The target is a SnoaL-like domain-containing protein from Nocardiopsis, and the sequence used here may cover just one domain of it. Its site is mostly helical. Val13, Leu16, Ala17 and Ile20 form a nonpolar stretch, followed by His24, Tyr31 and a polar patch that includes Arg34, Asp36, Glu38 and Ser42. The loop residue His115 and the strand residue Leu117 complete the main surface.

Target sequence: MGYPAERQRDLTVSALASTIGREHIRLSYEYLNRRDVEGYASLVDPVARFRGPGPRLARGPQAAAELLIGLLPETSTHTLHRIVIEDDQAAVSGTLTTADSTGHDFVDFFSISDHGLLLSWRRFLSA

The starting design is a 63-residue minibinder with two helices: MDKEEKKRLRKERKGLLEYRRQLFSELIDAIENGASDEEIEELIRRIKELLKQIREIEEELEQ

This is the structural model for those sequences.
């Protein structure tokens, strides 16, 4: 017997959750660009913890969506450059373009639940 | 689009968003529990149709 059946299914479930997580990450930026709180919240895990600047911490889908959308400059737009996922961790690089056409490069880090929902978020912006 | 139609579409979308979360969870659970290939393919088909329905509503709401 090469592998326990339970272990083989766990690896398959992990890969599927990462694939679903990638799709949810991509959708999340579309919802941010539209300022769609309900759409964004639908991608967030019930026990999510999103970390904002300073002491801000949002718990749960609604608060996470409100935190992220509330941080956005008016009329800003995300353009994604790269999504890298390994297991339940993801890094996203992109540019946040403001109304005056100024671009601010960012890197976002996510963790992803066993069901592909967003569990955590932290953003780093370049100066 | 008038106000009443937009309200109807947003209500419909809210239900579909909840269903999307449910179907993805069902797919993962089905694979974890050893569901047949036929059951998995049916779930994938339903998910694809649901994603299309949501996209269509969201496109209408943006006009």

All structures and outcomes here are computed, so each statement about binding is a prediction and not a measurement. The binder's first helix runs across the site, while the end of its second helix reaches the target's Tyr31 and Arg34. Each round makes one change to the current lead, initially the starting design, and is compared with that lead.

Round 1, I28V, is predicted to leave binding about the same. Ile28, in the binder's first helix, rests against the target's Leu16, Ala17, Ile20 and His115. Valine is one carbon shorter and keeps only the His115 contact. The lost nonpolar packing has surprisingly little effect, which the contacts do not explain. The current lead keeps isoleucine.

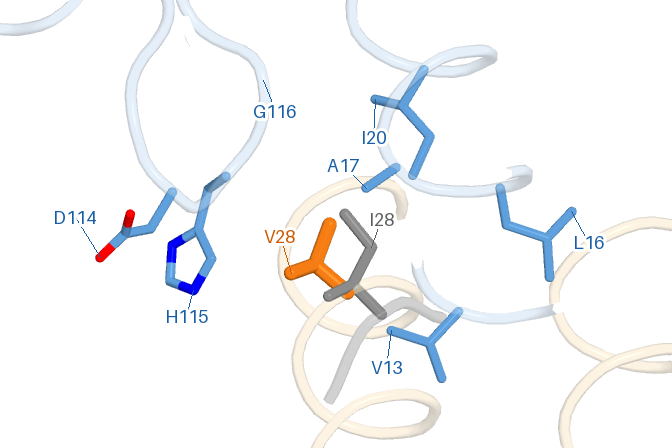
I28V near target Leu16, Ala17, Ile20 and His115, with the old side chain gray, the new one orange and target residues blue. Dashes in these pictures mark polar contacts in a single prediction; the text follows the consensus of the predictions, so the two can differ.

In round 2, E58K is predicted to weaken binding severely. Glu58, on the binder's second helix, lies against the target's Tyr31, hydrogen bonds to it and forms a salt bridge with Arg34. It also sits near the like-charged Asp36 of the target, so a positive residue might seem attractive. Yet the lysine variant cannot be placed reliably on the target. The pairing with Arg34 and Tyr31 probably matters more than any repulsion from Asp36, and Glu58 stays.

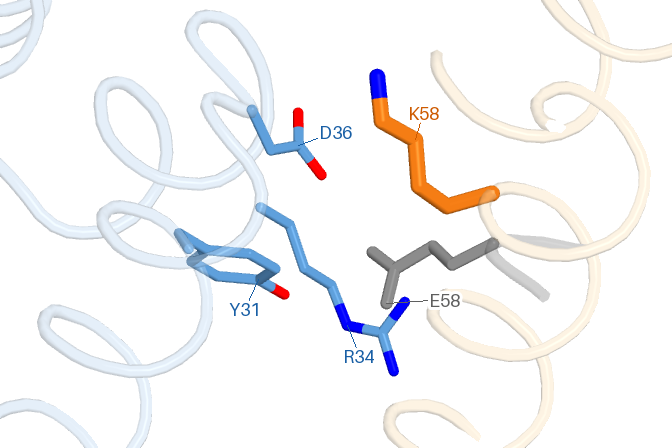
E58K beside target Tyr31, Arg34 and Asp36.

Round 3 tries L17V, which is predicted to weaken binding sharply. Leu17, in the binder's first helix, sits against the target's Glu38 and Ser42, and with valine there is no dependable model of the complex. Valine has less reach and its branched beta carbon suits a helix less well, either of which could spoil the fit. The change is dropped.

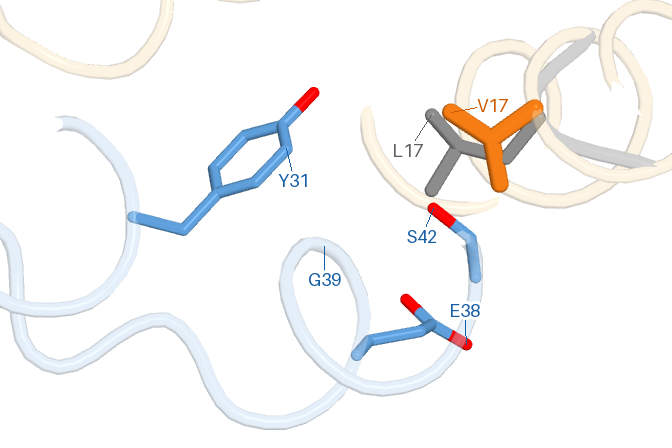
L17V with target Tyr31, Glu38, Gly39 and Ser42.

L17K, in round 4, is also predicted to weaken binding greatly. Lysine has ample reach and could in principle pair with the target's Glu38, but again no trustworthy bound arrangement emerges. Together, the two replacements suggest that this spot needs leucine's shape and nonpolar bulk, even though its partners on the target are polar. Leu17 is retained.

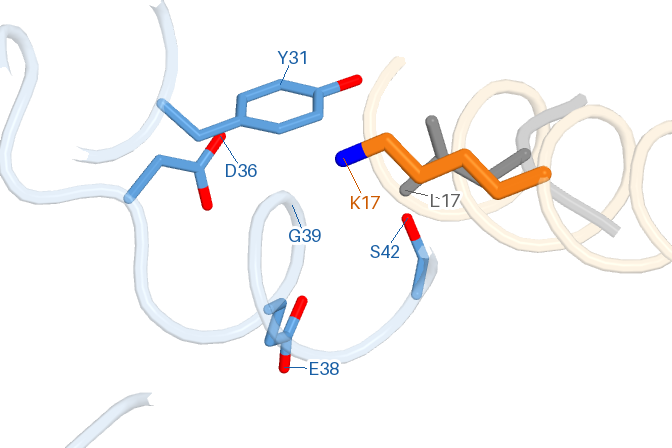
L17K with target Asp36, Glu38, Gly39 and Ser42.

Round 5 brings E32K, with essentially no predicted effect on binding. Glu32, late in the binder's first helix, leans on the target's Val13. The lysine only grazes Val13 and Asp114, forming no salt bridge that would reward the reversed charge. The starting design remains the current lead.

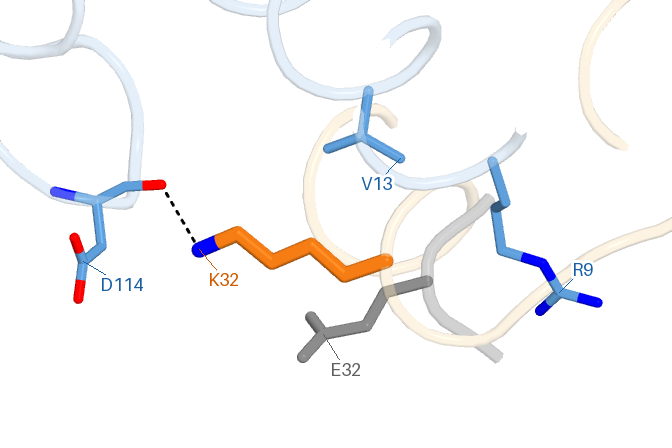
E32K near target Arg9, Val13 and Asp114.

In round 6, F24Y is predicted to strengthen binding. Phe24, midway along the binder's first helix, lies against the target's Ile20 and His24. Tyrosine preserves that packing, and its hydroxyl adds a hydrogen bond to the target's Glu23. A ring with a polar tip plausibly suits this border between nonpolar and charged surface, although the new bond does not persist in later models. This variant becomes the current lead.

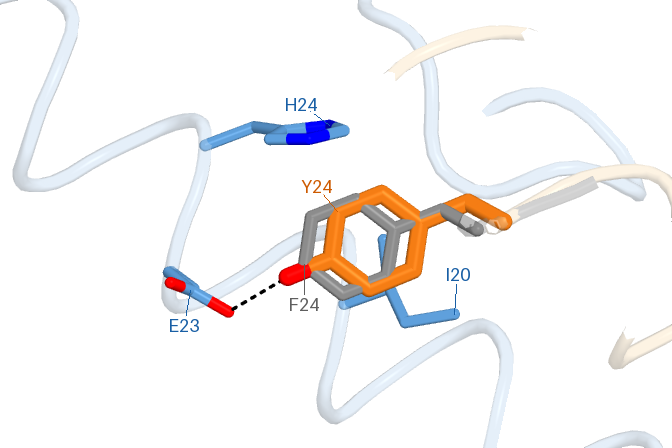
F24Y with target Ile20, Glu23 and His24.

Round 7, S25R, is predicted to weaken binding. In the current lead, the neighboring first-helix residue Ser25 both touches the target's His115 and hydrogen bonds to it. Arginine maintains the contact but loses the bond, a likely reason for the decline. Serine stays.

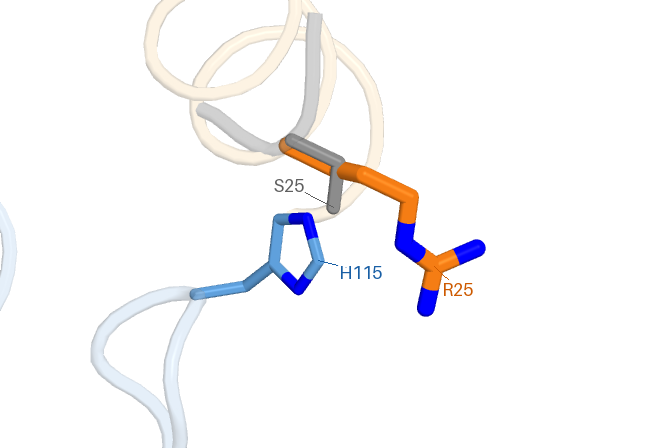
S25R beside target His115.

Round 8 returns to E32K, now alongside the binder's Tyr24, and the change is predicted to strengthen binding. In this lead Glu32 only brushes the target's Arg9 and Val13, whereas lysine settles against Val13. Its long carbon chain may supply useful nonpolar contact. The contrast with round 5 suggests that the benefit depends on the rest of the design and how it sits. The current lead now carries F24Y/E32K.

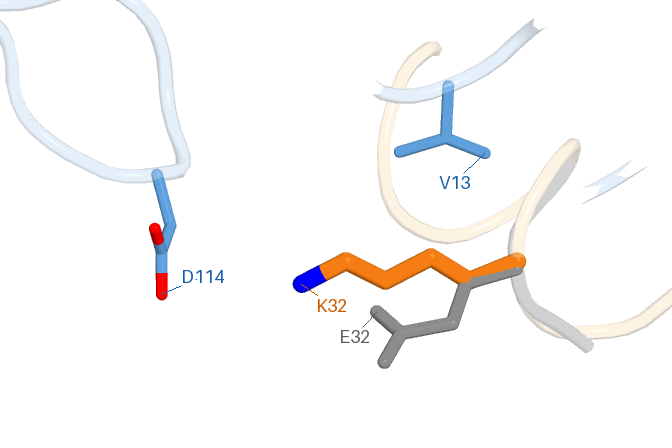
E32K with target Val13 and Asp114.

With I31H, round 9 is predicted to strengthen binding as well. Ile31, near the end of the binder's first helix, contacts the target's Val13 and Leu16. Histidine keeps only Leu16 and gains no hydrogen bond, so the contacts do not account for the improvement. His31 joins the current lead.

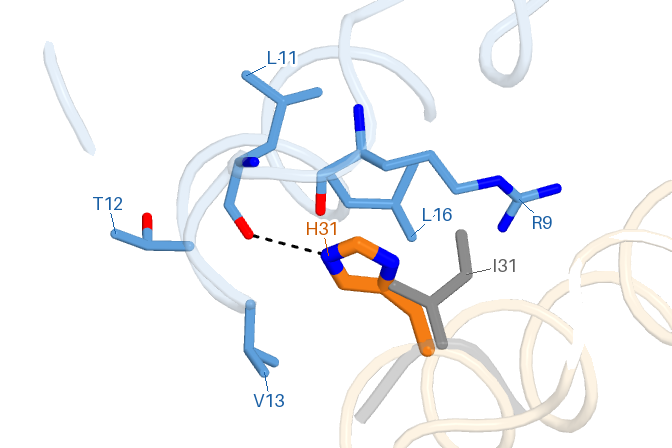
I31H near target Thr12, Val13 and Leu16.

E41L, the change in round 10, is predicted to weaken binding. Position 41 is in the binder's second helix, and neither glutamate nor leucine makes a lasting contact with the target. An indirect effect of losing the charge is possible, but the contacts offer no explanation. Glu41 is kept.

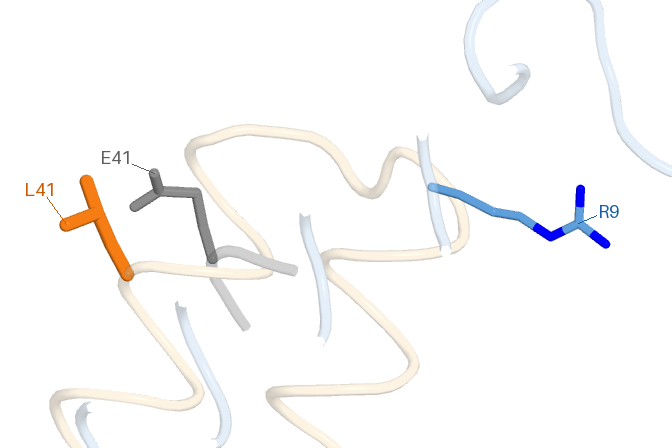
E41L with target Arg9.

Round 11 makes H31V and is predicted to strengthen binding. Where the binder's histidine touches only the target's Leu16, valine reaches both Val13 and Leu16, a natural match for a small nonpolar side chain. However, the original isoleucine has the same partners and fares worse than histidine, so regaining Val13 cannot be the whole story. Valine may simply fit the space better. The current lead becomes F24Y/I31V/E32K relative to the start.

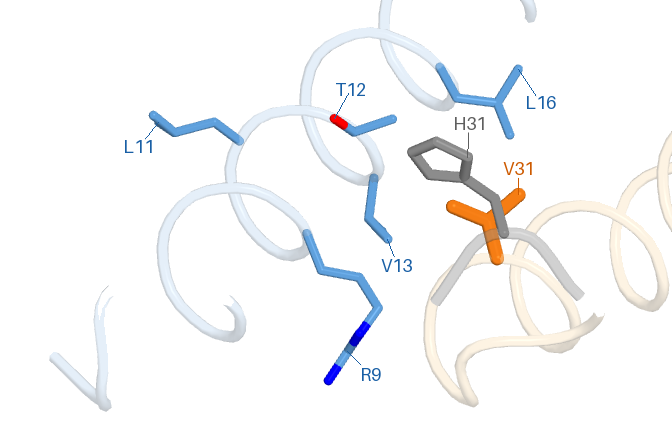
H31V near target Thr12, Val13 and Leu16.

Round 12 repeats S25R, and predicted binding is about unchanged. This time the binder's arginine keeps both the contact and the hydrogen bond that serine makes with the target's His115. Read with round 7, this suggests that the bond matters more than which side chain provides it. With nothing gained, Ser25 remains.

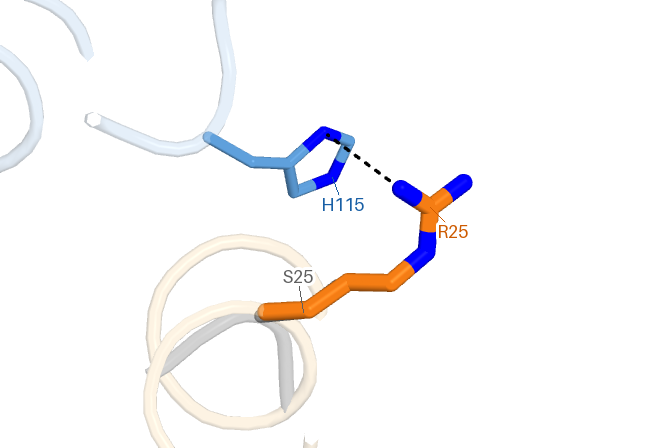
S25R next to target His115.

In round 13, R20Q is predicted to weaken binding drastically. Arg20, in the binder's first helix, hydrogen bonds to the target's Tyr31 and Ser42. The glutamine variant has no reliably modelled position on the target. Glutamine can also donate hydrogen bonds, but it is shorter and uncharged, and probably cannot link the two hydroxyls as arginine's broad guanidinium group does. The current lead retains arginine.

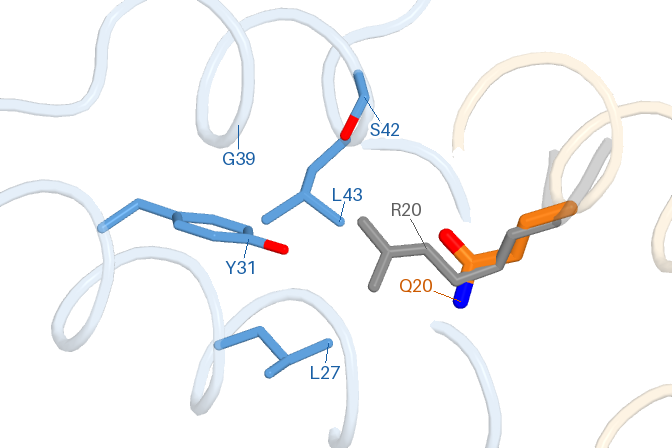
R20Q, laid onto the earlier design's pose, with target Leu27, Tyr31, Gly39, Ser42 and Leu43.

Round 14, E60K, makes no appreciable difference to predicted binding. Although position 60 is near Glu58 on the binder's second helix, neither its glutamate nor the new lysine engages the target consistently. That probably explains why this charge reversal is tolerated. It is not carried forward.

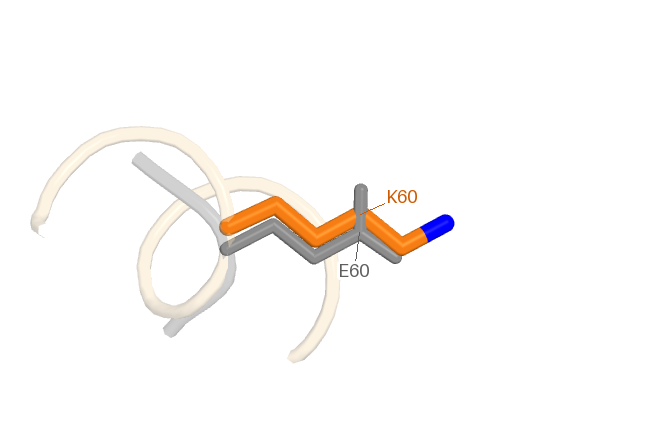
E60K, with no target residue close enough to draw.

E39K in round 15 likewise leaves predicted binding steady. This position, early in the binder's second helix, has no stable partner on the target before or after the change, and both residues suit an exposed helix surface. The current lead is unchanged.

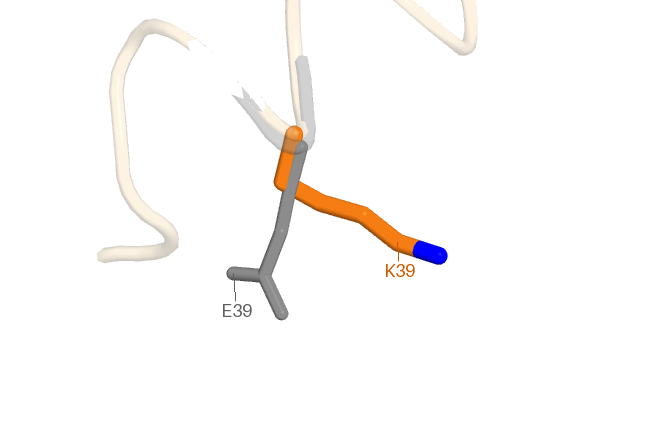
E39K, with no target residue near enough to show.

Round 16 introduces Y24P, which is predicted to weaken binding by a wide margin. Proline still touches the target's Ile20 but loses the tyrosine's contact with His24, and the interface shifts elsewhere. The binder's Arg21 leaves the target's Leu117, and the binder's Val31 leaves the target's Leu16. New contact between binder Arg20 and target Tyr31, and hydrogen bonds from Arg21 to the target's backbone at Ala41 and Val44, do not compensate. Proline lacks a backbone NH, so it likely distorts the first helix besides removing the aromatic ring. Tyr24 stays.

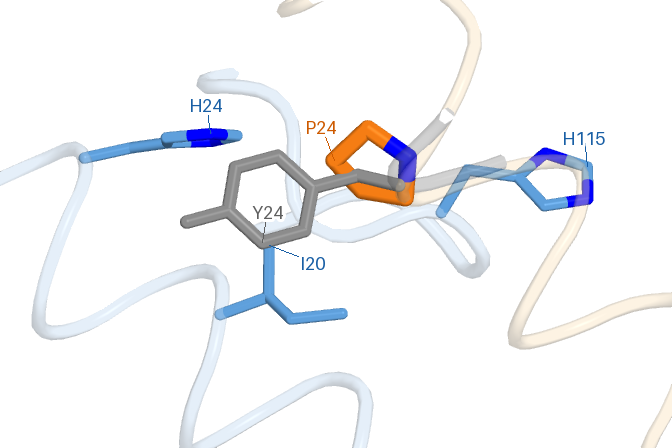
Y24P with target Ile20, His24 and His115.

In round 17, K6R is predicted to have little effect on binding. It exchanges one positive side chain for another near the start of the binder's first helix, where neither holds a contact with the target. The current lead keeps lysine.

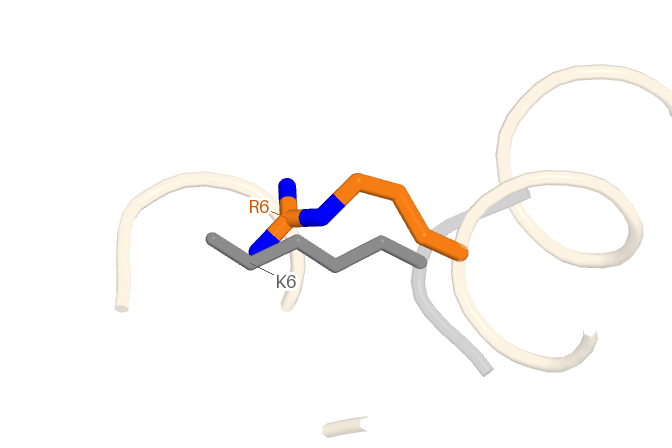
K6R, with no target residue within drawing range.

Y19E, in round 18, also leaves predicted binding much as it is. Position 19 directly precedes the binder's Arg20, but neither tyrosine nor glutamate has a regular target contact there. Even a large shift in chemistry seems tolerable at this position, and the change is not adopted.

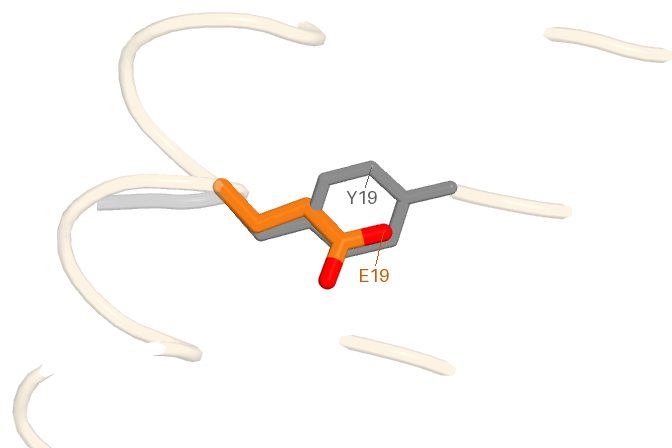
Y19E, with no target residue close enough to appear.

The best design overall is the lead from round 11, carrying F24Y/I31V/E32K. It is predicted to bind far more strongly than the starting design, and its interface is modelled with confidence.

Final sequence: MDKEEKKRLRKERKGLLEYRRQLYSELIDAVKNGASDEEIEELIRRIKELLKQIREIEEELEQ

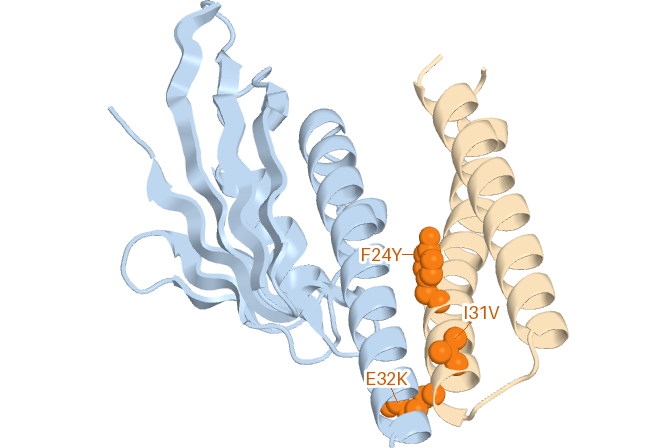
The whole final complex, with the target pale blue, the binder pale orange and side chains that differ from the start as orange spheres.

For this target, the predictions favor an unbroken first helix with a few precisely matched side chains. At the polar patch, they favor binder Leu17 against target Glu38 and Ser42, and binder Arg20 bonding to target Tyr31 and Ser42. From the second helix, they favor an acidic residue at 58 to meet the target's Arg34 and Tyr31.

Along the nonpolar stretch, the models prefer tyrosine at binder position 24 over the target's Ile20 and His24, and a compact valine at 31 against the target's Val13 and Leu16. Lysine at 32 helps in the Tyr24 background, while 28 accepts isoleucine or valine. Position 25 does best when it hydrogen bonds to the target's His115. Other modelled contacts are untested by any change: binder Arg13 with target Asp36 and Glu38, binder Lys14 with Glu38, binder Arg21 with Leu117, binder Leu27 with Leu16, binder Asp29 with His115, and binder Glu62 with Arg34.

The predictions argue most strongly against valine or lysine at binder position 17, glutamine at 20, proline at 24 and lysine at 58. Positions 6, 19, 39 and 60 tolerate the changes tried, but lacking a target contact does not guarantee freedom, since leucine at 41 is also disfavored.